Scientist: The target is a PilZ domain protein from Clostridium: MLKNIYKKGQYIYITPEKRHGERASFNLDIHYPRINDESLYEKYKSNKALMKGINISSTGISLLSKVPVKLGDFISFSMRIGNYPSFWCLCEAKWINHMNEHYLVGCEFFSLTMEQINIIKDYVKKSIQIPISDG

The starting binder is a nanobody: QVQLQESGGGLVQPGGSLRLSCAASGRVSSLGLRSWFRQAPGKEREFVAVAIWATGSTFYADSVQGRFTVSRDDAKNTVYLQMNSLKPEDTAVYYCAIIRVTPYGASYDYWGQGTQVTVSS

The predicted pose of the binder on its target:
């Protein structure tokens, strides 16, 4: 998805041009994420998931994390969607909200193949769609 | 809009149990995280537990993991927090919330008024 970039005089404006694809609730326990290609296993030796997928679209995933994440961090992990074979997924943290010891992280996918995009789209199409607003 | 009301707080001895309820009135988004937070005197509000509405999946703060359980009753539009093995450190006002998670961020616009939990001998 491409952003619109506008120039007005000497100023450059970036507007959100793309609409995110439809989102669906998603349940993925992530035990072995990497942040900026570094393993977290030695630091967080836990038998519990370090991150959990919350919702997903063809362009991104929202995560709930026990591990600190900074804006712009690259997060990679094994993605599993339904009965499809798992694949290694890479995303960039685009927004973060703190929940004291936990983090809500909005991520955009990076370098998905067309096949991977289609797997996600198929999942979203078959799932209960997520409305953006209450009411 | 959505209105949230907590109930079930009270005074309990260490080691005891309480069950909090959070009833929602109005239409609740399936995008929402049905969440519990708490705030002790002189401290910032802190995350306790969440249930992801659409999947029923749960996630807990480390300080309560194994002692607290979130559940829900969709027919009553109600989320529960079962608190077992309570400690004095659990003393706080407990709030329920709905957190909406969009591609652009999280909204924390729906909060209850809170219910006091006091754990003391």
């Amino acid at each position: 998805m491409l952003k619109n970039i506008y120039k007005k005089g000497q100023y450059i404006y970036i507007t959100p041009e793309k609409r995110h694809g439809e989102r669906a609730s998603f349940n993925l326990d992530i035990h072995y994420p990497r942040i900026n290609d570094e393993s977290l296993y030695e630091k967080y030796k836990s038998n519990k998931a370090l991150m959990k997928g919350i919702n997903i679209s063809s362009t991104g995933i929202s995560l709930l994390s026990k591990v600190p994440v900074k804006l712009g961090d690259f997060i990679s992990f094994s993605m599993r969607i339904g009965n499809y074979p798992s694949f290694w997924c890479l995303c960039e943290a685009k927004w973060i909200n703190h929940m004291n010891e936990h983090y809500l992280v909005g991520c955009e996918f990076f370098s998905l193949t067309m096949e991977q995009i289609n797997i996600i789209k198929d999942y979203v199409k078959k799932s209960i769609q997520i409305p953006i607003s209450d009411g | 809009q959505v209105q949230l009301q907590e109930s079930g707080g009270g005074l309990v001895q260490p080691g005891g149990s309480l069950r909090l309820s959070c009833a929602a009135s109005g239409r609740v988004s399936s995008l929402g995280l049905r969440s519990w937070f708490r705030q002790a005197p002189g401290k910032e509000r802190e995350f306790v537990a969440v249930a992801i509405w659409a999947t029923g999946s749960t996630f807990y703060a480390d300080s309560v993991q194994g002692r607290f359980t979130v559940s829900r009753d969709d027919a009553k539009n109600t989320v529960y927090l079962q608190m077992n093995s309570l400690k004095p450190e659990d003393t706080a006002v407990y709030y329920c919330a709905i957190i909406r998670v969009t591609p652009y961020g999280a909204s924390y616009d729906y909060w209850g008024q809170g219910t006091q939990v006091t754990v003391s001998s």

How does it sit on the target?

Colleague: It has no reliable placement, so its contacts are unknown. Structures and outcomes here are all computed, with no lab measurement behind them. Residues are numbered sequentially along each chain, not by an antibody scheme.

Scientist: With that as the baseline, what does F59L in the binder's CDR2 do?

Colleague: Trading the aromatic ring for leucine is predicted to be neutral. The variant is also unsettled, so it says little about this position, and the baseline stays.

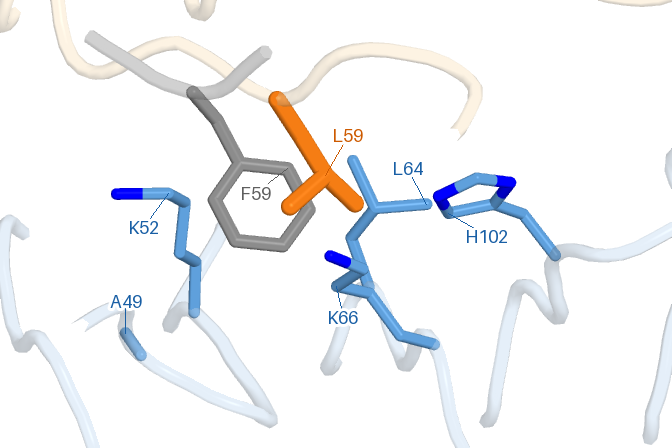
F59L near target K52, L64, K66 and H102, with the old side chain gray, the new one orange and target residues blue. In every panel, a dashed line is a polar contact in that particular model; a bond that most other predictions lack is treated as absent in the text.

Scientist: And S57W, in the same loop?

Colleague: S57 has no established partner. With tryptophan, the modelled interaction gets weaker. Neither design docks convincingly, so contacts cannot explain it. Serine stays.

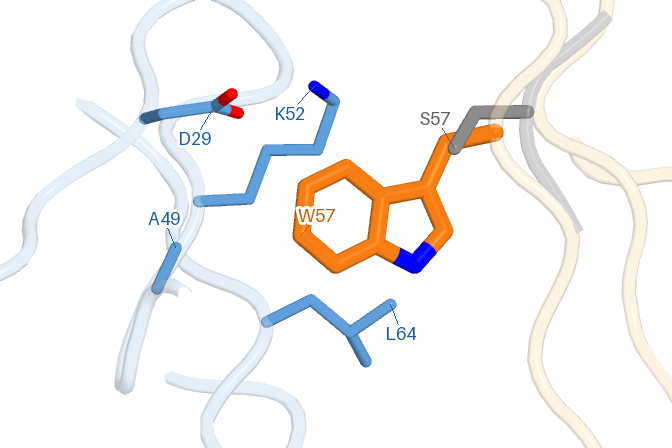
S57W near target D29, A49, K52 and L64, with the old binder laid onto the new pose.

Scientist: What about F59P/V101I/Y108W, spanning CDR2 and CDR3?

Colleague: None of the three has known contacts yet. The set is predicted to be deleterious and is dropped. Placement remains uncertain, and no one swap can be blamed.

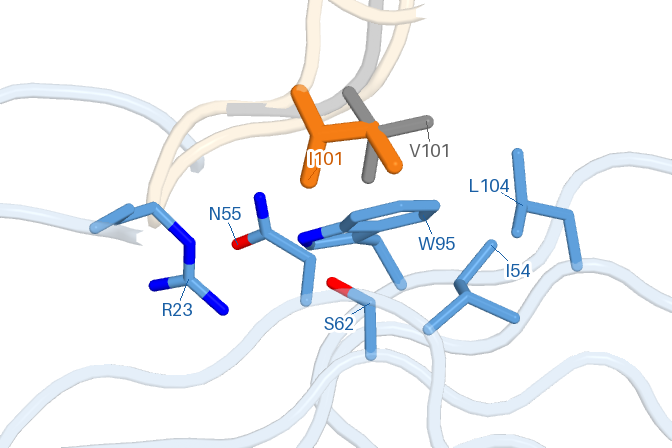
V101I near target I54, N55, W95 and L104.

Scientist: What happens with P103A in CDR3?

Colleague: The proline likewise has no defined contacts. This swap is predicted to be beneficial and becomes the baseline. The nanobody now settles into place, with A103 against target H20 and its backbone hydrogen-bonded to target W95. Proline restricts the backbone and lacks an amide hydrogen, so removing it may let the loop fit.

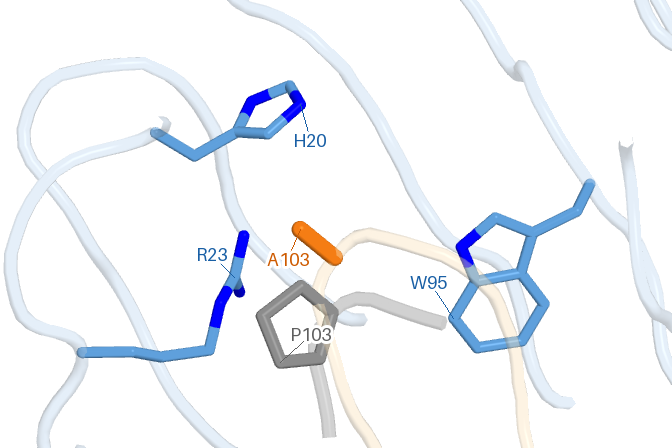
P103A near target H20, R23 and W95.

Scientist: From there, how does I52M/A103K/A106H fare?

Colleague: Binder I52 rests on target I54, A103 on target H20, and A106 on target W95 and N97. The modelled interaction gets much weaker, and the binder loses its defined position. Larger, polar replacements for the alanines may crowd CDR3, though the methionine could also contribute. All three are discarded.

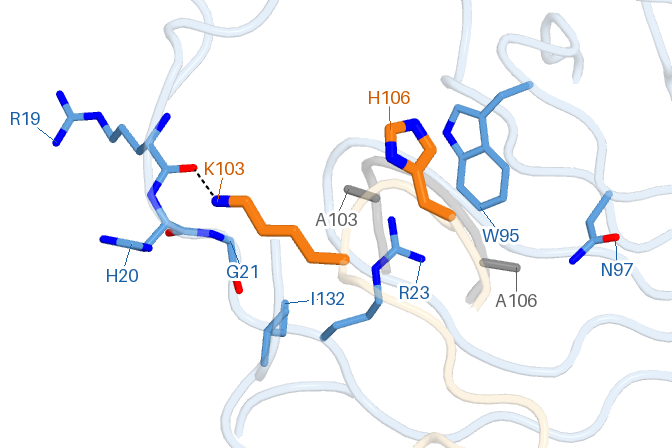
A103K and A106H near target R19, H20, W95 and N97.

Scientist: And A103V alone?

Colleague: That replaces the alanine lying against target H20 and bonded to target W95. It is predicted to be deleterious, with no dependable pose. Valine has an amide hydrogen, so that alone is not enough. Its branched side chain probably fits less well, and alanine stays.

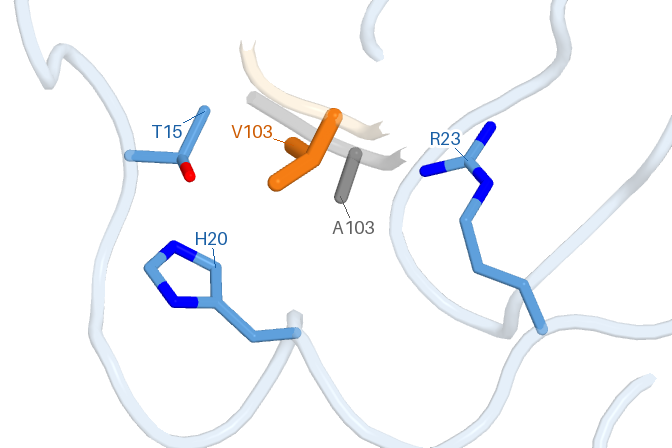
A103V near target T15, H20 and R23.

Scientist: What does A54I/F59W do in CDR2?

Colleague: Binder A54 only grazes target S25, while F59 lies against target K52, L64, K66 and H102. The modelled interaction gets much stronger, making this the baseline. Binder I54 now packs on target S25. W59 keeps the phenylalanine's partners, adds target M51 and S65, and hydrogen-bonds to target H102. The pose shifts, and binder S57 loses a hydrogen bond to target K52.

Both larger side chains probably fill space better, and tryptophan offers a ring NH that phenylalanine lacks. Their shares of the gain cannot be separated.

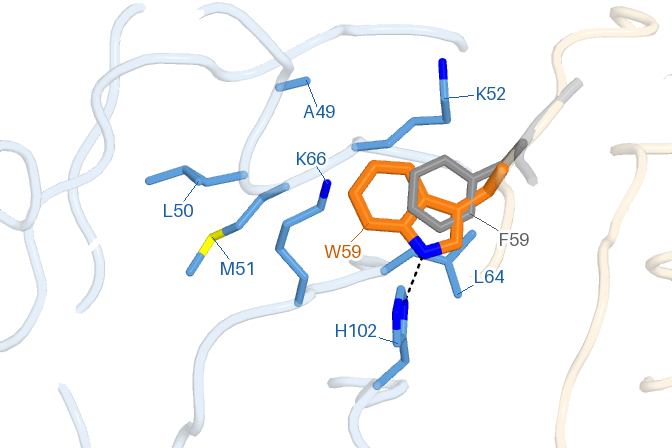
F59W near target M51, K52, L64, K66 and H102.

Scientist: How about G32S/W53M/Y108D, one swap in each CDR?

Colleague: G32 and W53 make no lasting target contact, while Y108 packs against target N97 and hydrogen-bonds to it. The combination is predicted to be beneficial and is carried forward. S32 and D108 have no steady partners, but the M53 backbone bonds to target S25, as binder S30 loses its backbone bond there. Binder A106 also gains contact with target L104. The loops may simply seat better, since the contacts do not clearly explain the gain.

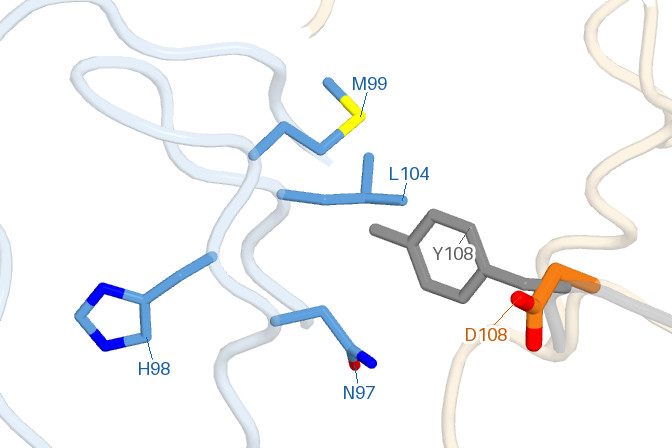
Y108D near target N97, H98, M99 and L104.

Scientist: What comes of W59F/T102G?

Colleague: W59 covers the target patch around K52, L64 and H102, whereas binder T102 only brushes target P16, R23, S62 and W95. This pair is predicted to be strongly deleterious, leaving no clear pose, and is dropped. Losing tryptophan's reach may matter, but an earlier baseline docks with F59, so glycine loosening CDR3 is also plausible.

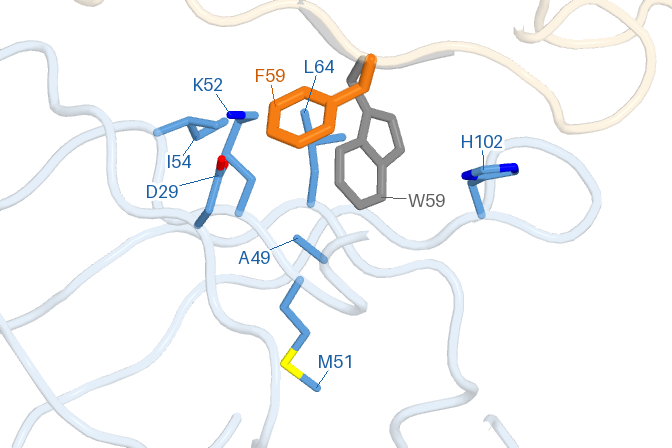
W59F near target M51, K52, L64 and H102, with the variant laid onto the earlier design's pose.

Scientist: And V101F/T102L/Y104L in CDR3?

Colleague: V101 nestles against target I54, W95 and L104, with a backbone hydrogen bond to target N55. T102 makes only light contact, and binder Y104 bonds to target R19 and leans on target H20. The modelled interaction gets far weaker, and the placement dissolves. Phenylalanine may overfill valine's hydrophobic site, although either leucine could share the blame. The baseline stands.

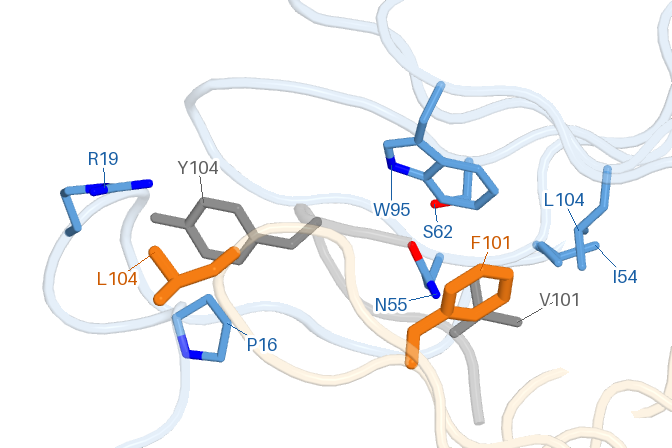
V101F and Y104L near target R19, I54, W95 and L104, with the variant laid onto the earlier design's pose.

Scientist: What about Y104R by itself?

Colleague: It replaces the tyrosine that engages target R19 and H20, and is predicted to be neutral. The pose shifts, and arginine just skims target E17 and W95. The tyrosine's particular contacts therefore seem dispensable, but with no gain, the baseline keeps it.

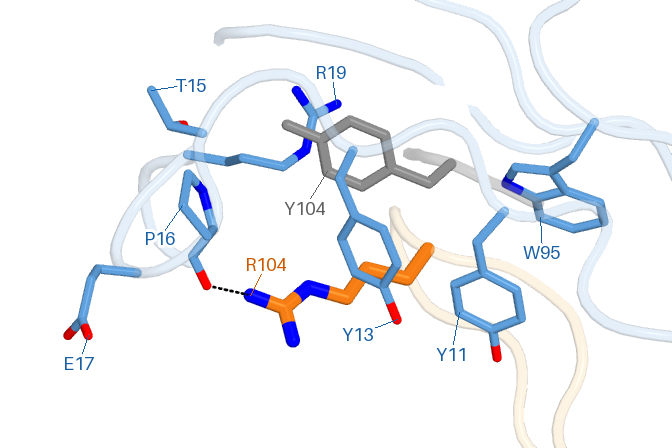
Y104R near target P16, E17, R19 and W95.

Scientist: How does R100Y/A106F turn out?

Colleague: Binder R100 has no steady partner, and A106 sits against target W95 and L104. The pair is predicted to be highly deleterious and is not kept. No reliable pose remains. A ring may not fit where alanine's methyl sits, though R100 could be supporting the loop indirectly.

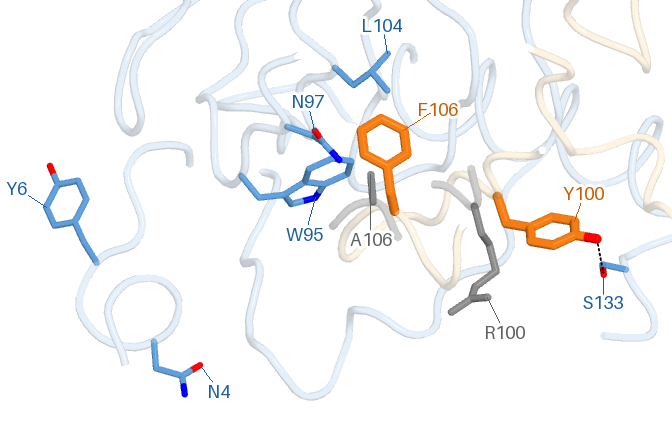
R100Y and A106F near target Y6, W95, N97 and L104.

Scientist: And Y104P?

Colleague: Again the tyrosine's partners are target R19 and H20. With proline, the modelled interaction gets much weaker and the docking becomes uncertain, so tyrosine stays. Since arginine is tolerated without those contacts, the likelier cause is proline's constraint on the backbone beside A103.

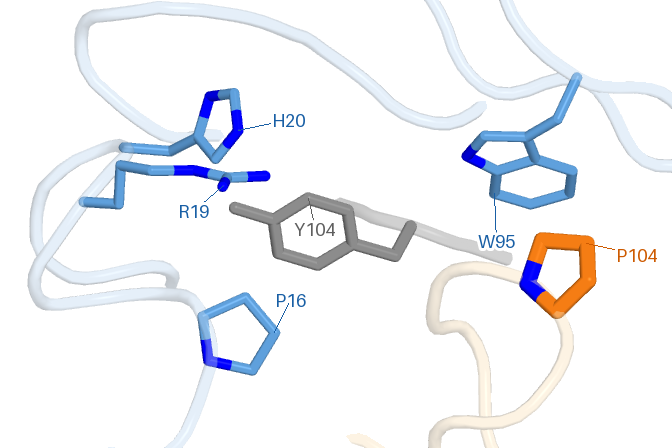
Y104P near target P16, R19, H20 and W95, with the variant laid onto the earlier design's pose.

Scientist: What does W59M/A106F give?

Colleague: W59 spans the target's K52 and L64 patch and bonds to target H102, while A106 meets target W95 and L104. The predicted effect is strongly deleterious, with no settled pose, and the baseline holds. Methionine lacks the broad ring and its NH. Both variants containing A106F fare badly, which casts suspicion on that swap without isolating it.

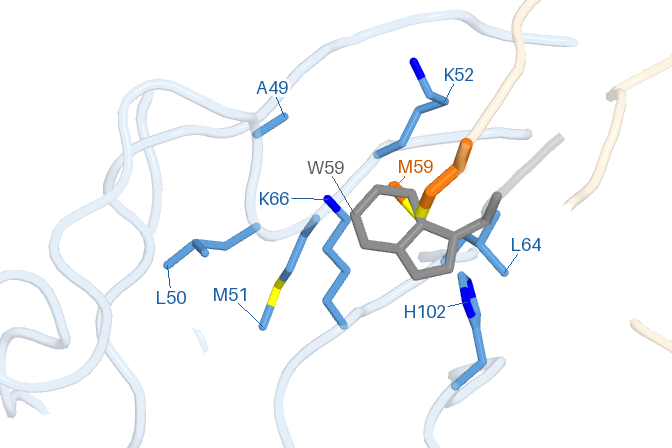
W59M near target M51, K52, L64, K66 and H102.

Scientist: What about L31N/A103G/D109Q?

Colleague: L31, in CDR1, lies on target R23, A24 and N55. A103 has its contacts with target H20 and W95, and D109 has no steady ones. Here the modelled interaction weakens sharply, the pose is lost, and the swaps are dropped. Asparagine is less hydrophobic than leucine, and glycine removes a methyl while adding flexibility. Either could be costly.

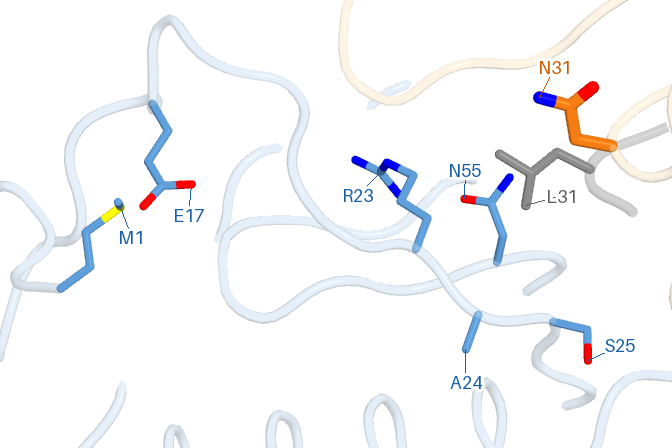
L31N near target R23, A24, S25 and N55.

Scientist: And Y104H/G105T/Y110R?

Colleague: Y104 engages target R19 and H20, G105 grazes target W95, and Y110 has no lasting contact. The trio is predicted to be severely deleterious, and the binder no longer docks reliably. Threonine may disturb a turn that relies on glycine, but the other swaps cannot be cleared. The baseline is unchanged.

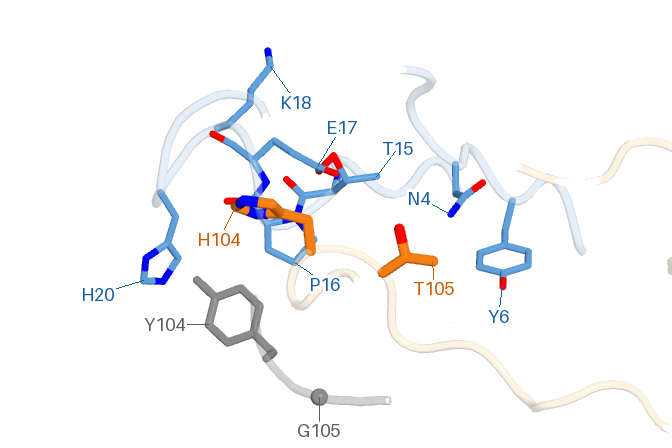
Y104H and G105T near target P16, E17, K18 and H20, with the variant laid onto the earlier design's pose.

Scientist: Which design is best overall?

Colleague: The one carrying G32S/W53M/A54I/F59W/P103A/Y108D, which has a confident modelled interface and is predicted to interact far more strongly than the start: QVQLQESGGGLVQPGGSLRLSCAASGRVSSLSLRSWFRQAPGKEREFVAVAIMITGSTWYADSVQGRFTVSRDDAKNTVYLQMNSLKPEDTAVYYCAIIRVTAYGASDDYWGQGTQVTVSS

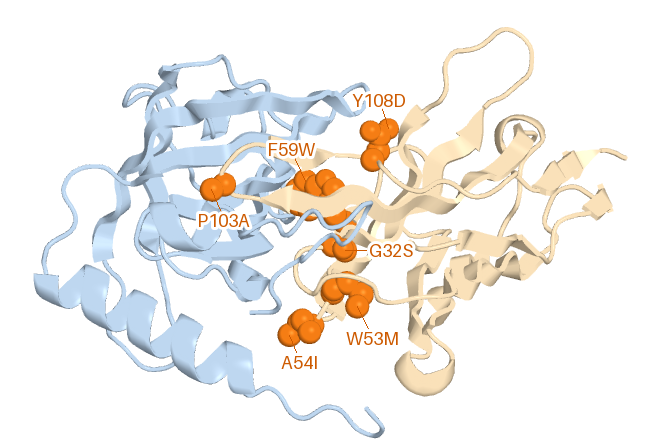
The whole final complex, with the target pale blue, the binder pale orange and side chains that differ from the start as orange spheres.

Scientist: So what does this target want from a binder?

Colleague: The predictions favor compact CDR3 side chains around target W95: valine at binder position 101 and alanine at 103 and 106, with backbone hydrogen bonds to target N55 and W95. The evidence is most direct at 103. Position 104 accepts tyrosine or arginine.

In CDR2, they favor tryptophan at 59 across target K52, L64 and H102, paired with isoleucine at 54 on target S25. Hydrophobic binder residues L31, L33 and I52 add packing, the latter two on target I54. The framework also takes part, though no variant probes it: binder R45 and F47 make backbone bonds to target N100, and D62 forms a salt bridge with target K66.

The predictions argue against proline at 103 or 104 and valine at 103. Bulk at 101 or 106, glycine at 102 or 103, and shrinking W59 also look risky, though those warnings rest on combined swaps.